Editing a minibinder against an anti-sigma factor antagonist

The target was the anti-sigma factor antagonist from a Leptospiraceae bacterium.

Target sequence: MVEFEHINHPTHTIIALKGEVDLYGVGDLKKELMKYIEENKDSINSLAIDMSQLKYMDSSGIALMANLQKKVKAQGGKFYLLAVNEDIMNVLRLSALDSFFNIHESADALP

Starting minibinder: SAMELLEKLRTLIQQALAQPPDGPDQAKVARSIREHDEAVEKIKGVGPDFRRALNKVATILKFLLPPN

Predicted starting complex, target first:
Amino acid sequence: MVEFEHINHPTHTIIALKGEVDLYGVGDLKKELMKYIEENKDSINSLAIDMSQLKYMDSSGIALMANLQKKVKAQGGKFYLLAVNEDIMNVLRLSALDSFFNIHESADALP
Amino acid sequence: SAMELLEKLRTLIQQALAQPPDGPDQAKVARSIREHDEAVEKIKGVGPDFRRALNKVATILKFLLPPN
């Protein structure tokens, strides 16, 4: 089961994912995150997804991240992934999505 | 070849990402996914690791479609 929490940060909206993102949970996660982004569109200047506590993410989760970036950019914001592990990074490279995302090691490395 | 299928998948993903969030051409993307699935079944000489990689990439494309 995937859970998320908002992390306080002075300049970025940070959502930390915990647990596993897979086919069975990704639909509910997408619904909640898209609702949050839409409801807060005037206050979100940048959104970062912190993956440091994520145990697992499959291709459905990667597609969700891509759809989140599209949503945030469509409303004028910036989108980042934080702490992407090597298993996920390998799938990003295979799909040529490693250049689509703005990937940083942590919130401290954000511009 | 298997590399040609991978490059086609990458192109389709970029096309799906370029669509407006509210209105991608779902029928065109769905047709491309079916063509990929059929082509993967016909590939010869490709080991199971590369088939798994192709399927991971194809799954990304499948989930980029709108929920409808």
């Amino acid at each position: 089961m995937v859970e998320f929490e908002h992390i306080n940060h002075p300049t970025h909206t940070i959502i930390a994912l915990k647990g596993e993102v897979d086919l069975y949970g990704v639909g509910d996660l997408k619904k909640e995150l898209m609702k949050y982004i839409e409801e807060n569109k005037d206050s979100i200047n940048s959104l970062a997804i912190d993956m440091s506590q994520l145990k697992y993410m499959d291709s459905s989760g990667i597609a969700l991240m891509a759809n989140l970036q599209k949503k945030v950019k469509a409303q004028g914001g910036k989108f980042y992934l934080l702490a992407v592990n090597e298993d996920i990074m390998n799938v990003l490279r295979l799909s040529a999505l490693d250049s689509f995302f703005n990937i940083h090691e942590s919130a401290d490395a954000l511009p | 070849s298997a590399m040609e299928l991978l490059e086609k998948l990458r192109t389709l993903i970029q096309q799906a990402l370029a669509q407006p969030p509210d209105g991608p051409d779902q029928a065109k993307v769905a047709r491309s996914i079916r063509e990929h699935d059929e082509a993967v079944e016909k590939i010869k000489g490709v080991g199971p690791d590369f088939r798994r990689a192709l399927n991971k990439v194809a799954t990304i494309l499948k989930f980029l479609l709108p929920p409808n």

All structures and binding changes here came from computational predictions, not from measurements.

Round 1. When M3E went into the binder, predicted affinity held, and the starting design remained the running best. Neither methionine nor glutamate made lasting contact with the target from this spot early in helix 1, which probably explains why the added charge mattered so little.

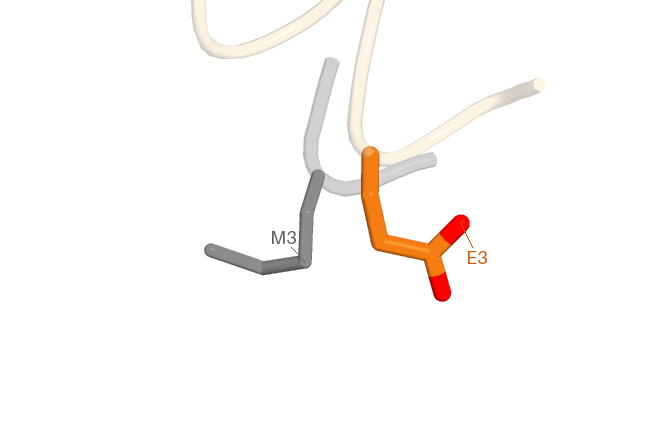
M3E, with no target residue near enough to draw; close-ups show the old side chain in gray, the new one in orange and target residues in blue. Each close-up shows one of several predicted models, with close polar atoms joined by dashes; the text counts only contacts that most of the models share.

Round 2. With L17Y, the binder was predicted to bind less avidly, and the edit was dropped. The helix 1 leucine had rested against target F100. Tyrosine kept that contact, reached target A66 and K70, and hydrogen-bonded to Q69 and K70. Elsewhere, binder A16 lost its backbone hydrogen bond to target K70, and binder L6 replaced A53 against target L94. The larger ring may have bought its contacts by unsettling others.

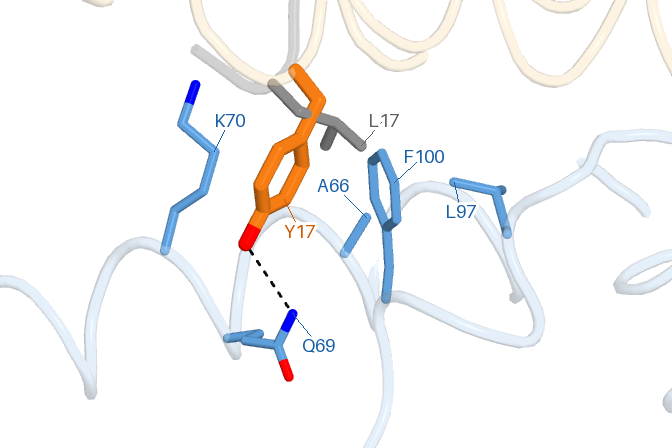
L17Y beside target A66, Q69, K70, L97 and F100.

Round 3. The modelled complex with the R10Q variant was about as tight as the running best, so R10 stayed. In helix 1, glutamine reproduced arginine's hydrogen bond to the backbone of target L94 and its packing against S95 and A96. The positive charge seemed dispensable.

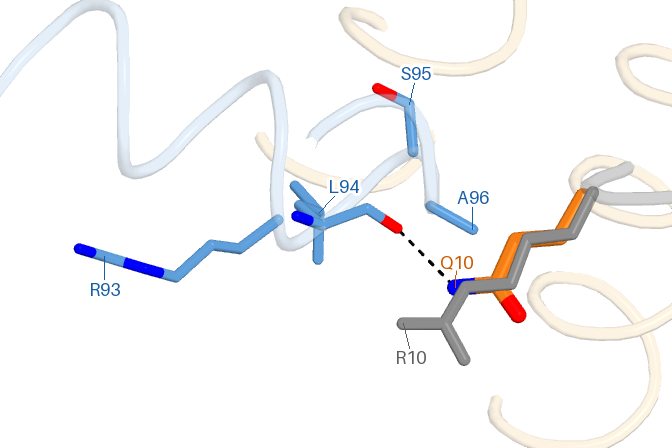
R10Q beside target R93, L94, S95 and A96.

Round 4. The A53K variant was predicted to bind better and became the running best. Like alanine, the helix 3 lysine touched target L94, and binder L6 now joined it there. Lysine's long hydrocarbon stem may have covered that leucine more fully than a methyl group could.

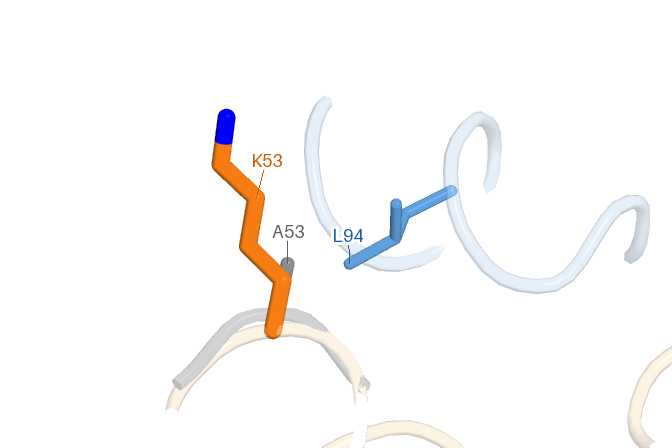
A53K beside target L94.

Round 5. With K56E+F63L+L64V included, the binder was expected to underperform the running best, and these helix 3 edits were discarded. E56 kept the backbone hydrogen bond to target S59, and V64 still met target A63. Binder L63 retained contact with target S60 and N67 but traded L23 for A63. Smaller hydrophobic side chains or the reversed charge could have been responsible.

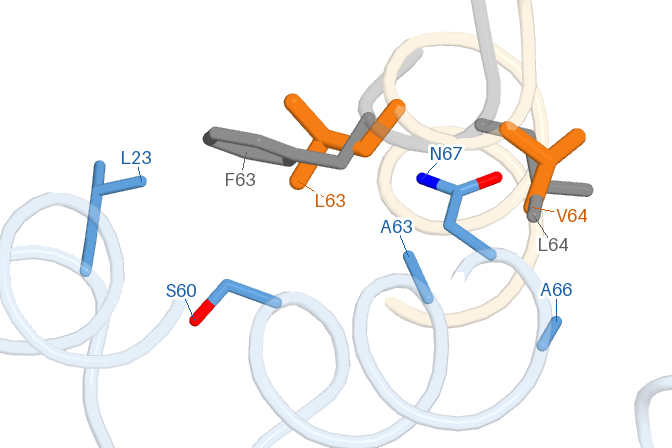
F63L+L64V beside target L23, S60, A63, A66 and N67.

Round 6. When R10D+I60V+L64M went in, predicted affinity fell sharply, and the set was rejected. The binder could not be placed reliably, so its new contacts were unknown. Aspartate could not donate the hydrogen bond that R10 gave target L94, and valine offered less bulk where I60 had met target S59, I62 and L97. Methionine might also have fitted poorly against target A63.

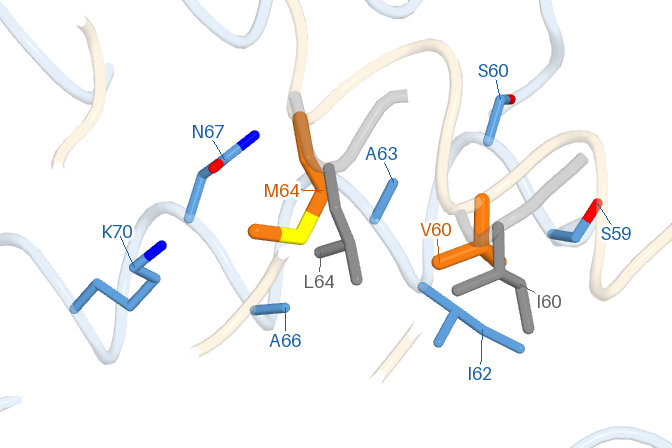
I60V+L64M near target S59, S60, I62, A63 and N67.

Round 7. With R10L+I13L+F63D, the binder was computed to bind far less avidly, and none of the edits was kept. No trustworthy arrangement emerged. Together they removed a hydrogen bond donor, reshaped the side chain facing target L97, and put a charge where a ring had lain against target L23 and S60.

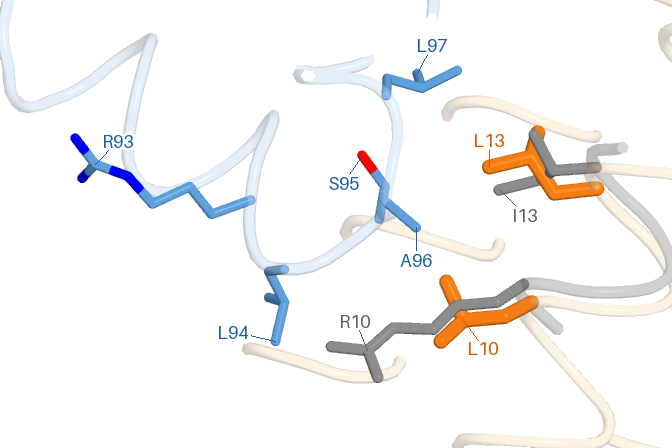
R10L+I13L laid onto the earlier design's pose, beside target R93 through L97.

Round 8. The modelled complex with K53L+I60F+F63H was much weaker than the running best, which stood. The binder's position was uncertain. Phenylalanine may have crowded the space by target I62 and L97, or the more polar histidine may have suited target L23 poorly, but neither effect was separated from the change facing target L94.

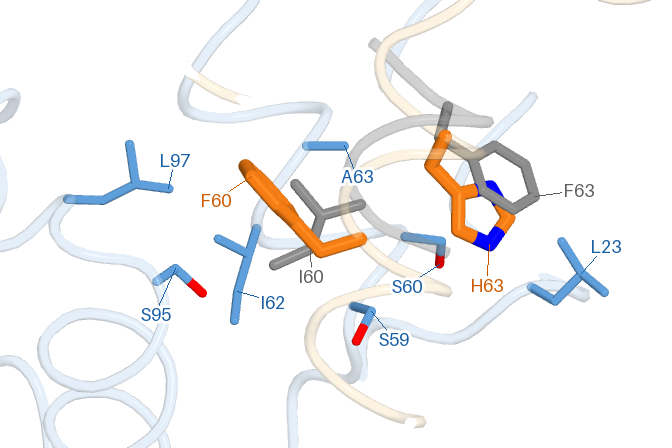
I60F+F63H near target L23, S59, S60, I62 and L97.

Round 9. The L6N+Q14Y+L17F variant was predicted to bind far worse and was set aside. In helix 1, L6 had touched target L94, Q14 had hydrogen-bonded to the backbone of target A96, and L17 had met target F100. Lost hydrophobic packing and two bulky rings were plausible causes, though there was no dependable structure to check.

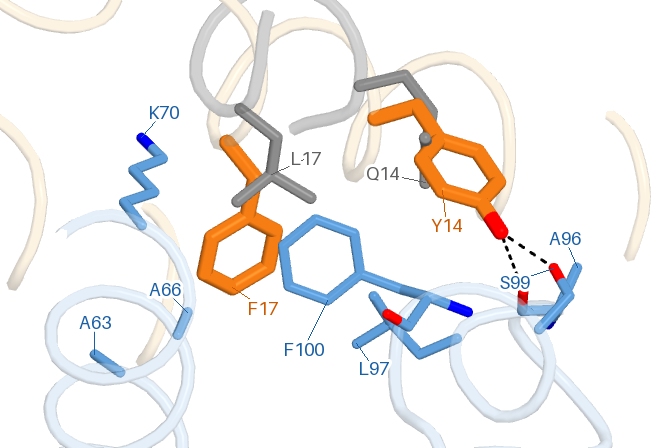
Q14Y+L17F near target A66, K70, A96, L97 and F100.

Round 10. With I13L alone, the binder was expected to fall far short of the running best, so isoleucine stayed. This helix 1 side chain switched from target L97 to S95. Leucine has the same atoms but branches farther from the backbone, which suggests that reaching the hydrophobic partner depended on shape. This edit might have been enough to explain round 7.

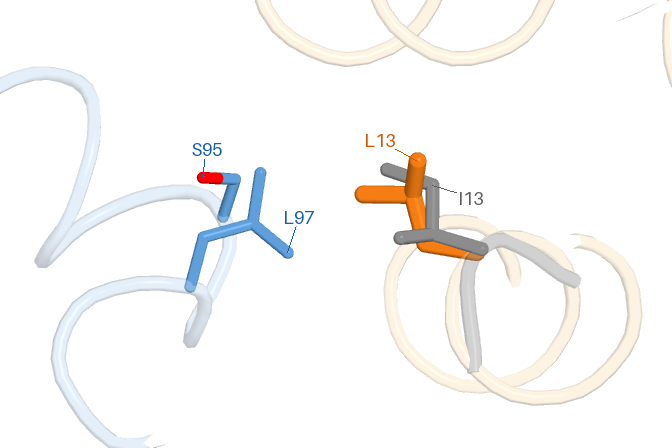
I13L beside target S95 and L97.

Round 11. When E7K+Q15E+V29I went in, predicted affinity rose, and all three joined A53K in the running best. Positions 7 and 15 in helix 1 and 29 in helix 2 had no persistent target contact before or after. The contacts did not explain the gain, and no single edit could be credited.

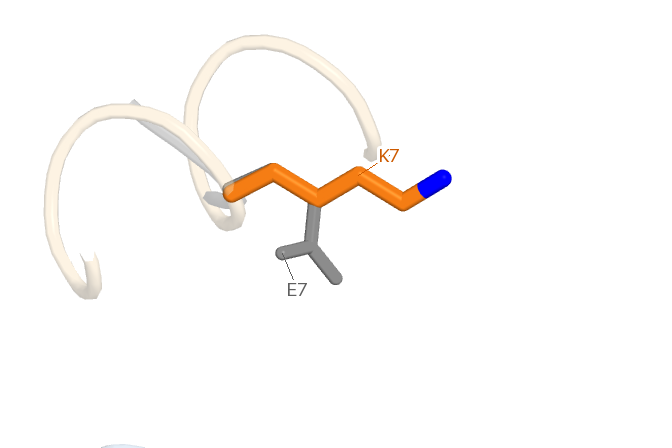
E7K, with no target residue close enough to show.

Round 12. With A16K, the binder was predicted to bind less avidly, and alanine was retained. The backbone hydrogen bond from this helix 1 position to target K70 survived, and binder L17 added its own. Repulsion between the lysines was conceivable, but the contacts gave no clear reason for the loss.

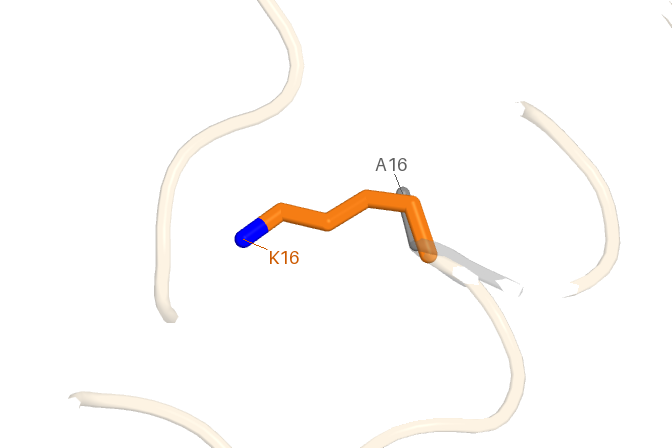
A16K, with no target residue within drawing range.

Round 13. The modelled complex with L17Y, now tried on the updated binder, was far weaker than the running best, and the edit was dropped again. Leucine's contact with target F100 gave way to an uncertain placement of the whole binder. Losses in two backgrounds suggested that tyrosine fitted this site poorly.

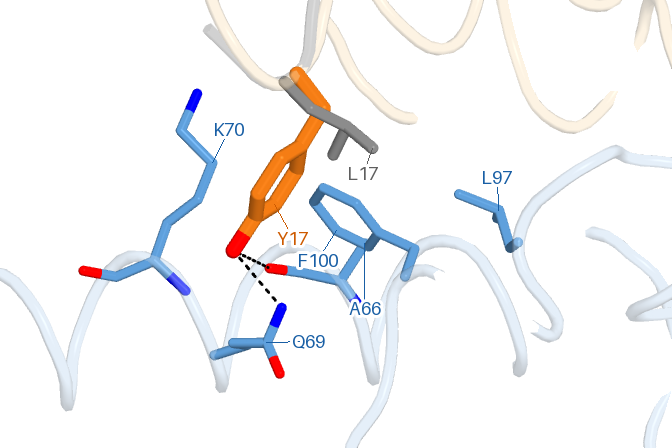
L17Y near target A66, Q69, K70, L97 and F100.

Round 14. The L17V+F50M+K53A variant was predicted to bind worse and was not kept. V17 still touched target F100 and A53 still touched target L94, while position 50 in helix 3 remained without a regular partner. Binder F63 gained a backbone hydrogen bond to target N67, but binder I60 lost target L97. That lost packing may have contributed.

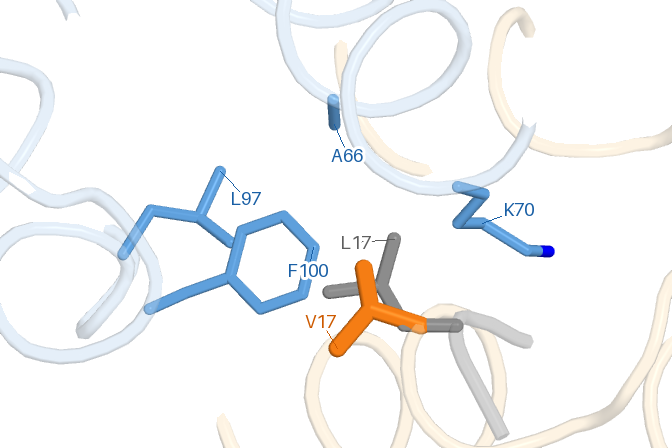
L17V beside target A66, K70, L97 and F100.

Round 15. With A16S included, the binder was expected to trail the running best, so alanine stayed again. The backbone hydrogen bond to target K70 persisted. Since small, neutral serine also lost ground, charge or bulk could not explain both edits at this position. Alanine's strong preference for helices might.

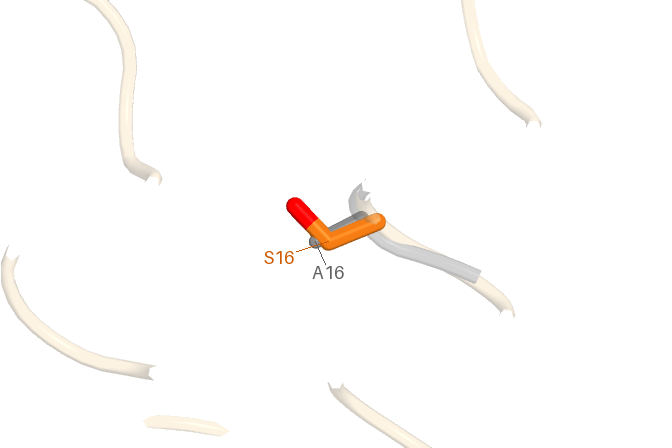
A16S, with no target residue near enough to appear.

Round 16. When I33R went in, predicted affinity rose sharply, and the variant became the running best. Neither isoleucine nor arginine made sustained contact with the target from this helix 2 position, so the contacts left the gain unexplained. Altered packing among the binder's helices or a longer-range charge effect was possible.

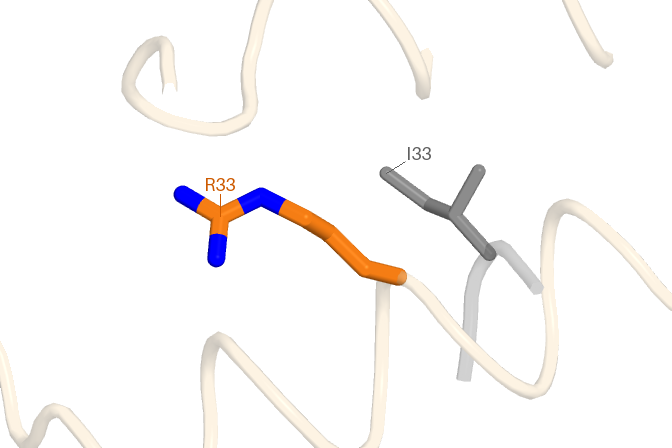
I33R, with the old binder laid onto the new pose and no target residue close enough to draw.

Round 17. With I29V+D49E+K53A, the binder was predicted to bind much as before, and the running best was unchanged. Positions 29 and 49, in helices 2 and 3, still had no stable target contact, and A53 only grazed target L94. Either lysine mattered less here than in round 4, or the other edits offset its removal.

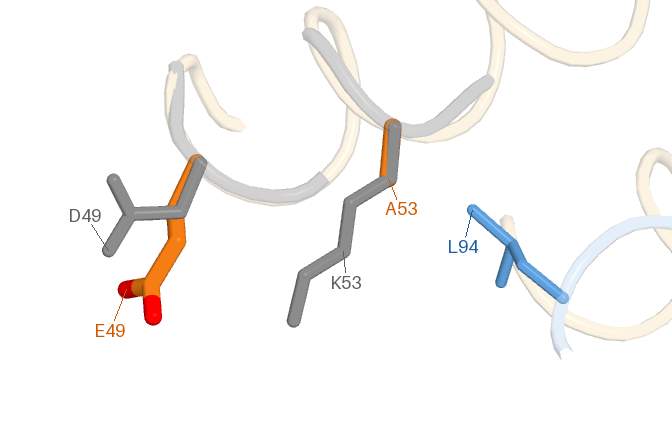
D49E+K53A with target L94.

Round 18. The modelled complex with L64Y was much weaker than the running best, and the edit was rejected. The helix 3 leucine had sat against target A63, whereas the variant found no convincing placement. Tyrosine's rigid ring may have been too large to lie against that target helix.

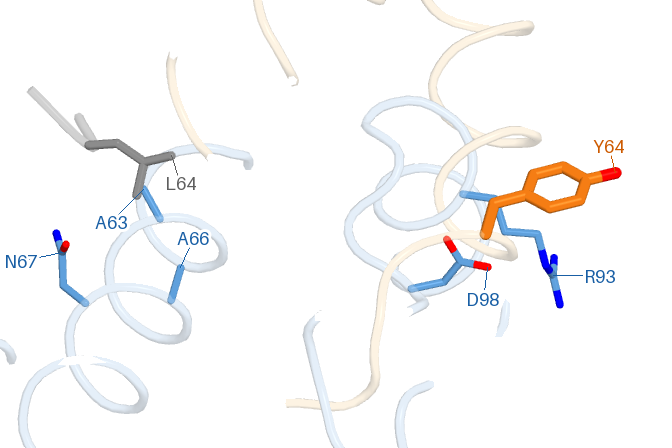
L64Y laid onto the earlier design's pose, near target A63, A66, N67, R93 and D98.

The overall best was the round 16 design, carrying E7K+Q15E+V29I+I33R+A53K. It was predicted to bind far better than the start, with a confidently modelled interface.

Final sequence: SAMELLKKLRTLIQEALAQPPDGPDQAKIARSRREHDEAVEKIKGVGPDFRRKLNKVATILKFLLPPN

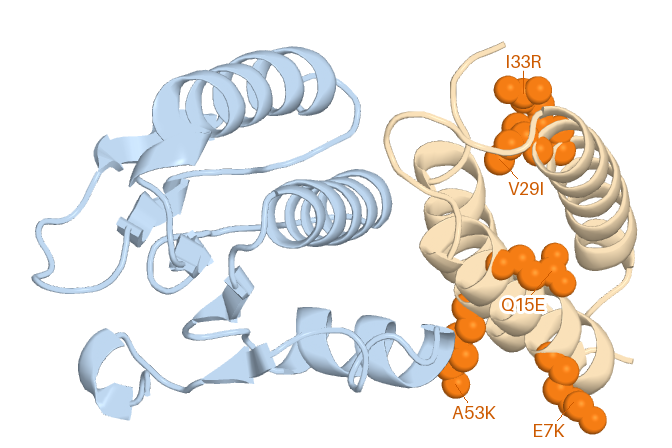
The final complex, with the target in pale blue, the binder in pale orange and side chains that differ from the start as orange spheres.

For this target, the predictions favored closely fitted, mostly hydrophobic side chains on binder helices 1 and 3. On helix 1, that meant isoleucine at 13 against target L97, leucine at 17 against target F100, and alanine at 16, whose backbone bonded to target K70, as did that of binder Q19. Position 10 accepted arginine or glutamine, both able to donate a hydrogen bond to the backbone of target L94.

Binder L6, K53 and V57 gathered around that same leucine, with lysine's advantage at 53 clear only in round 4. Further along helix 3, K56 and T59 met target S59, I60 met target S59, I62 and L97, F63 met target S60, and L64 met target A63. The predictions supported keeping binder I60 and F63, though these were changed only alongside other edits. Away from the contacts, they favored arginine at 33 and the E7K+Q15E+V29I set. They argued against tyrosine at 17 or 64, lysine or serine at 16, and even the seemingly mild swap to leucine at 13.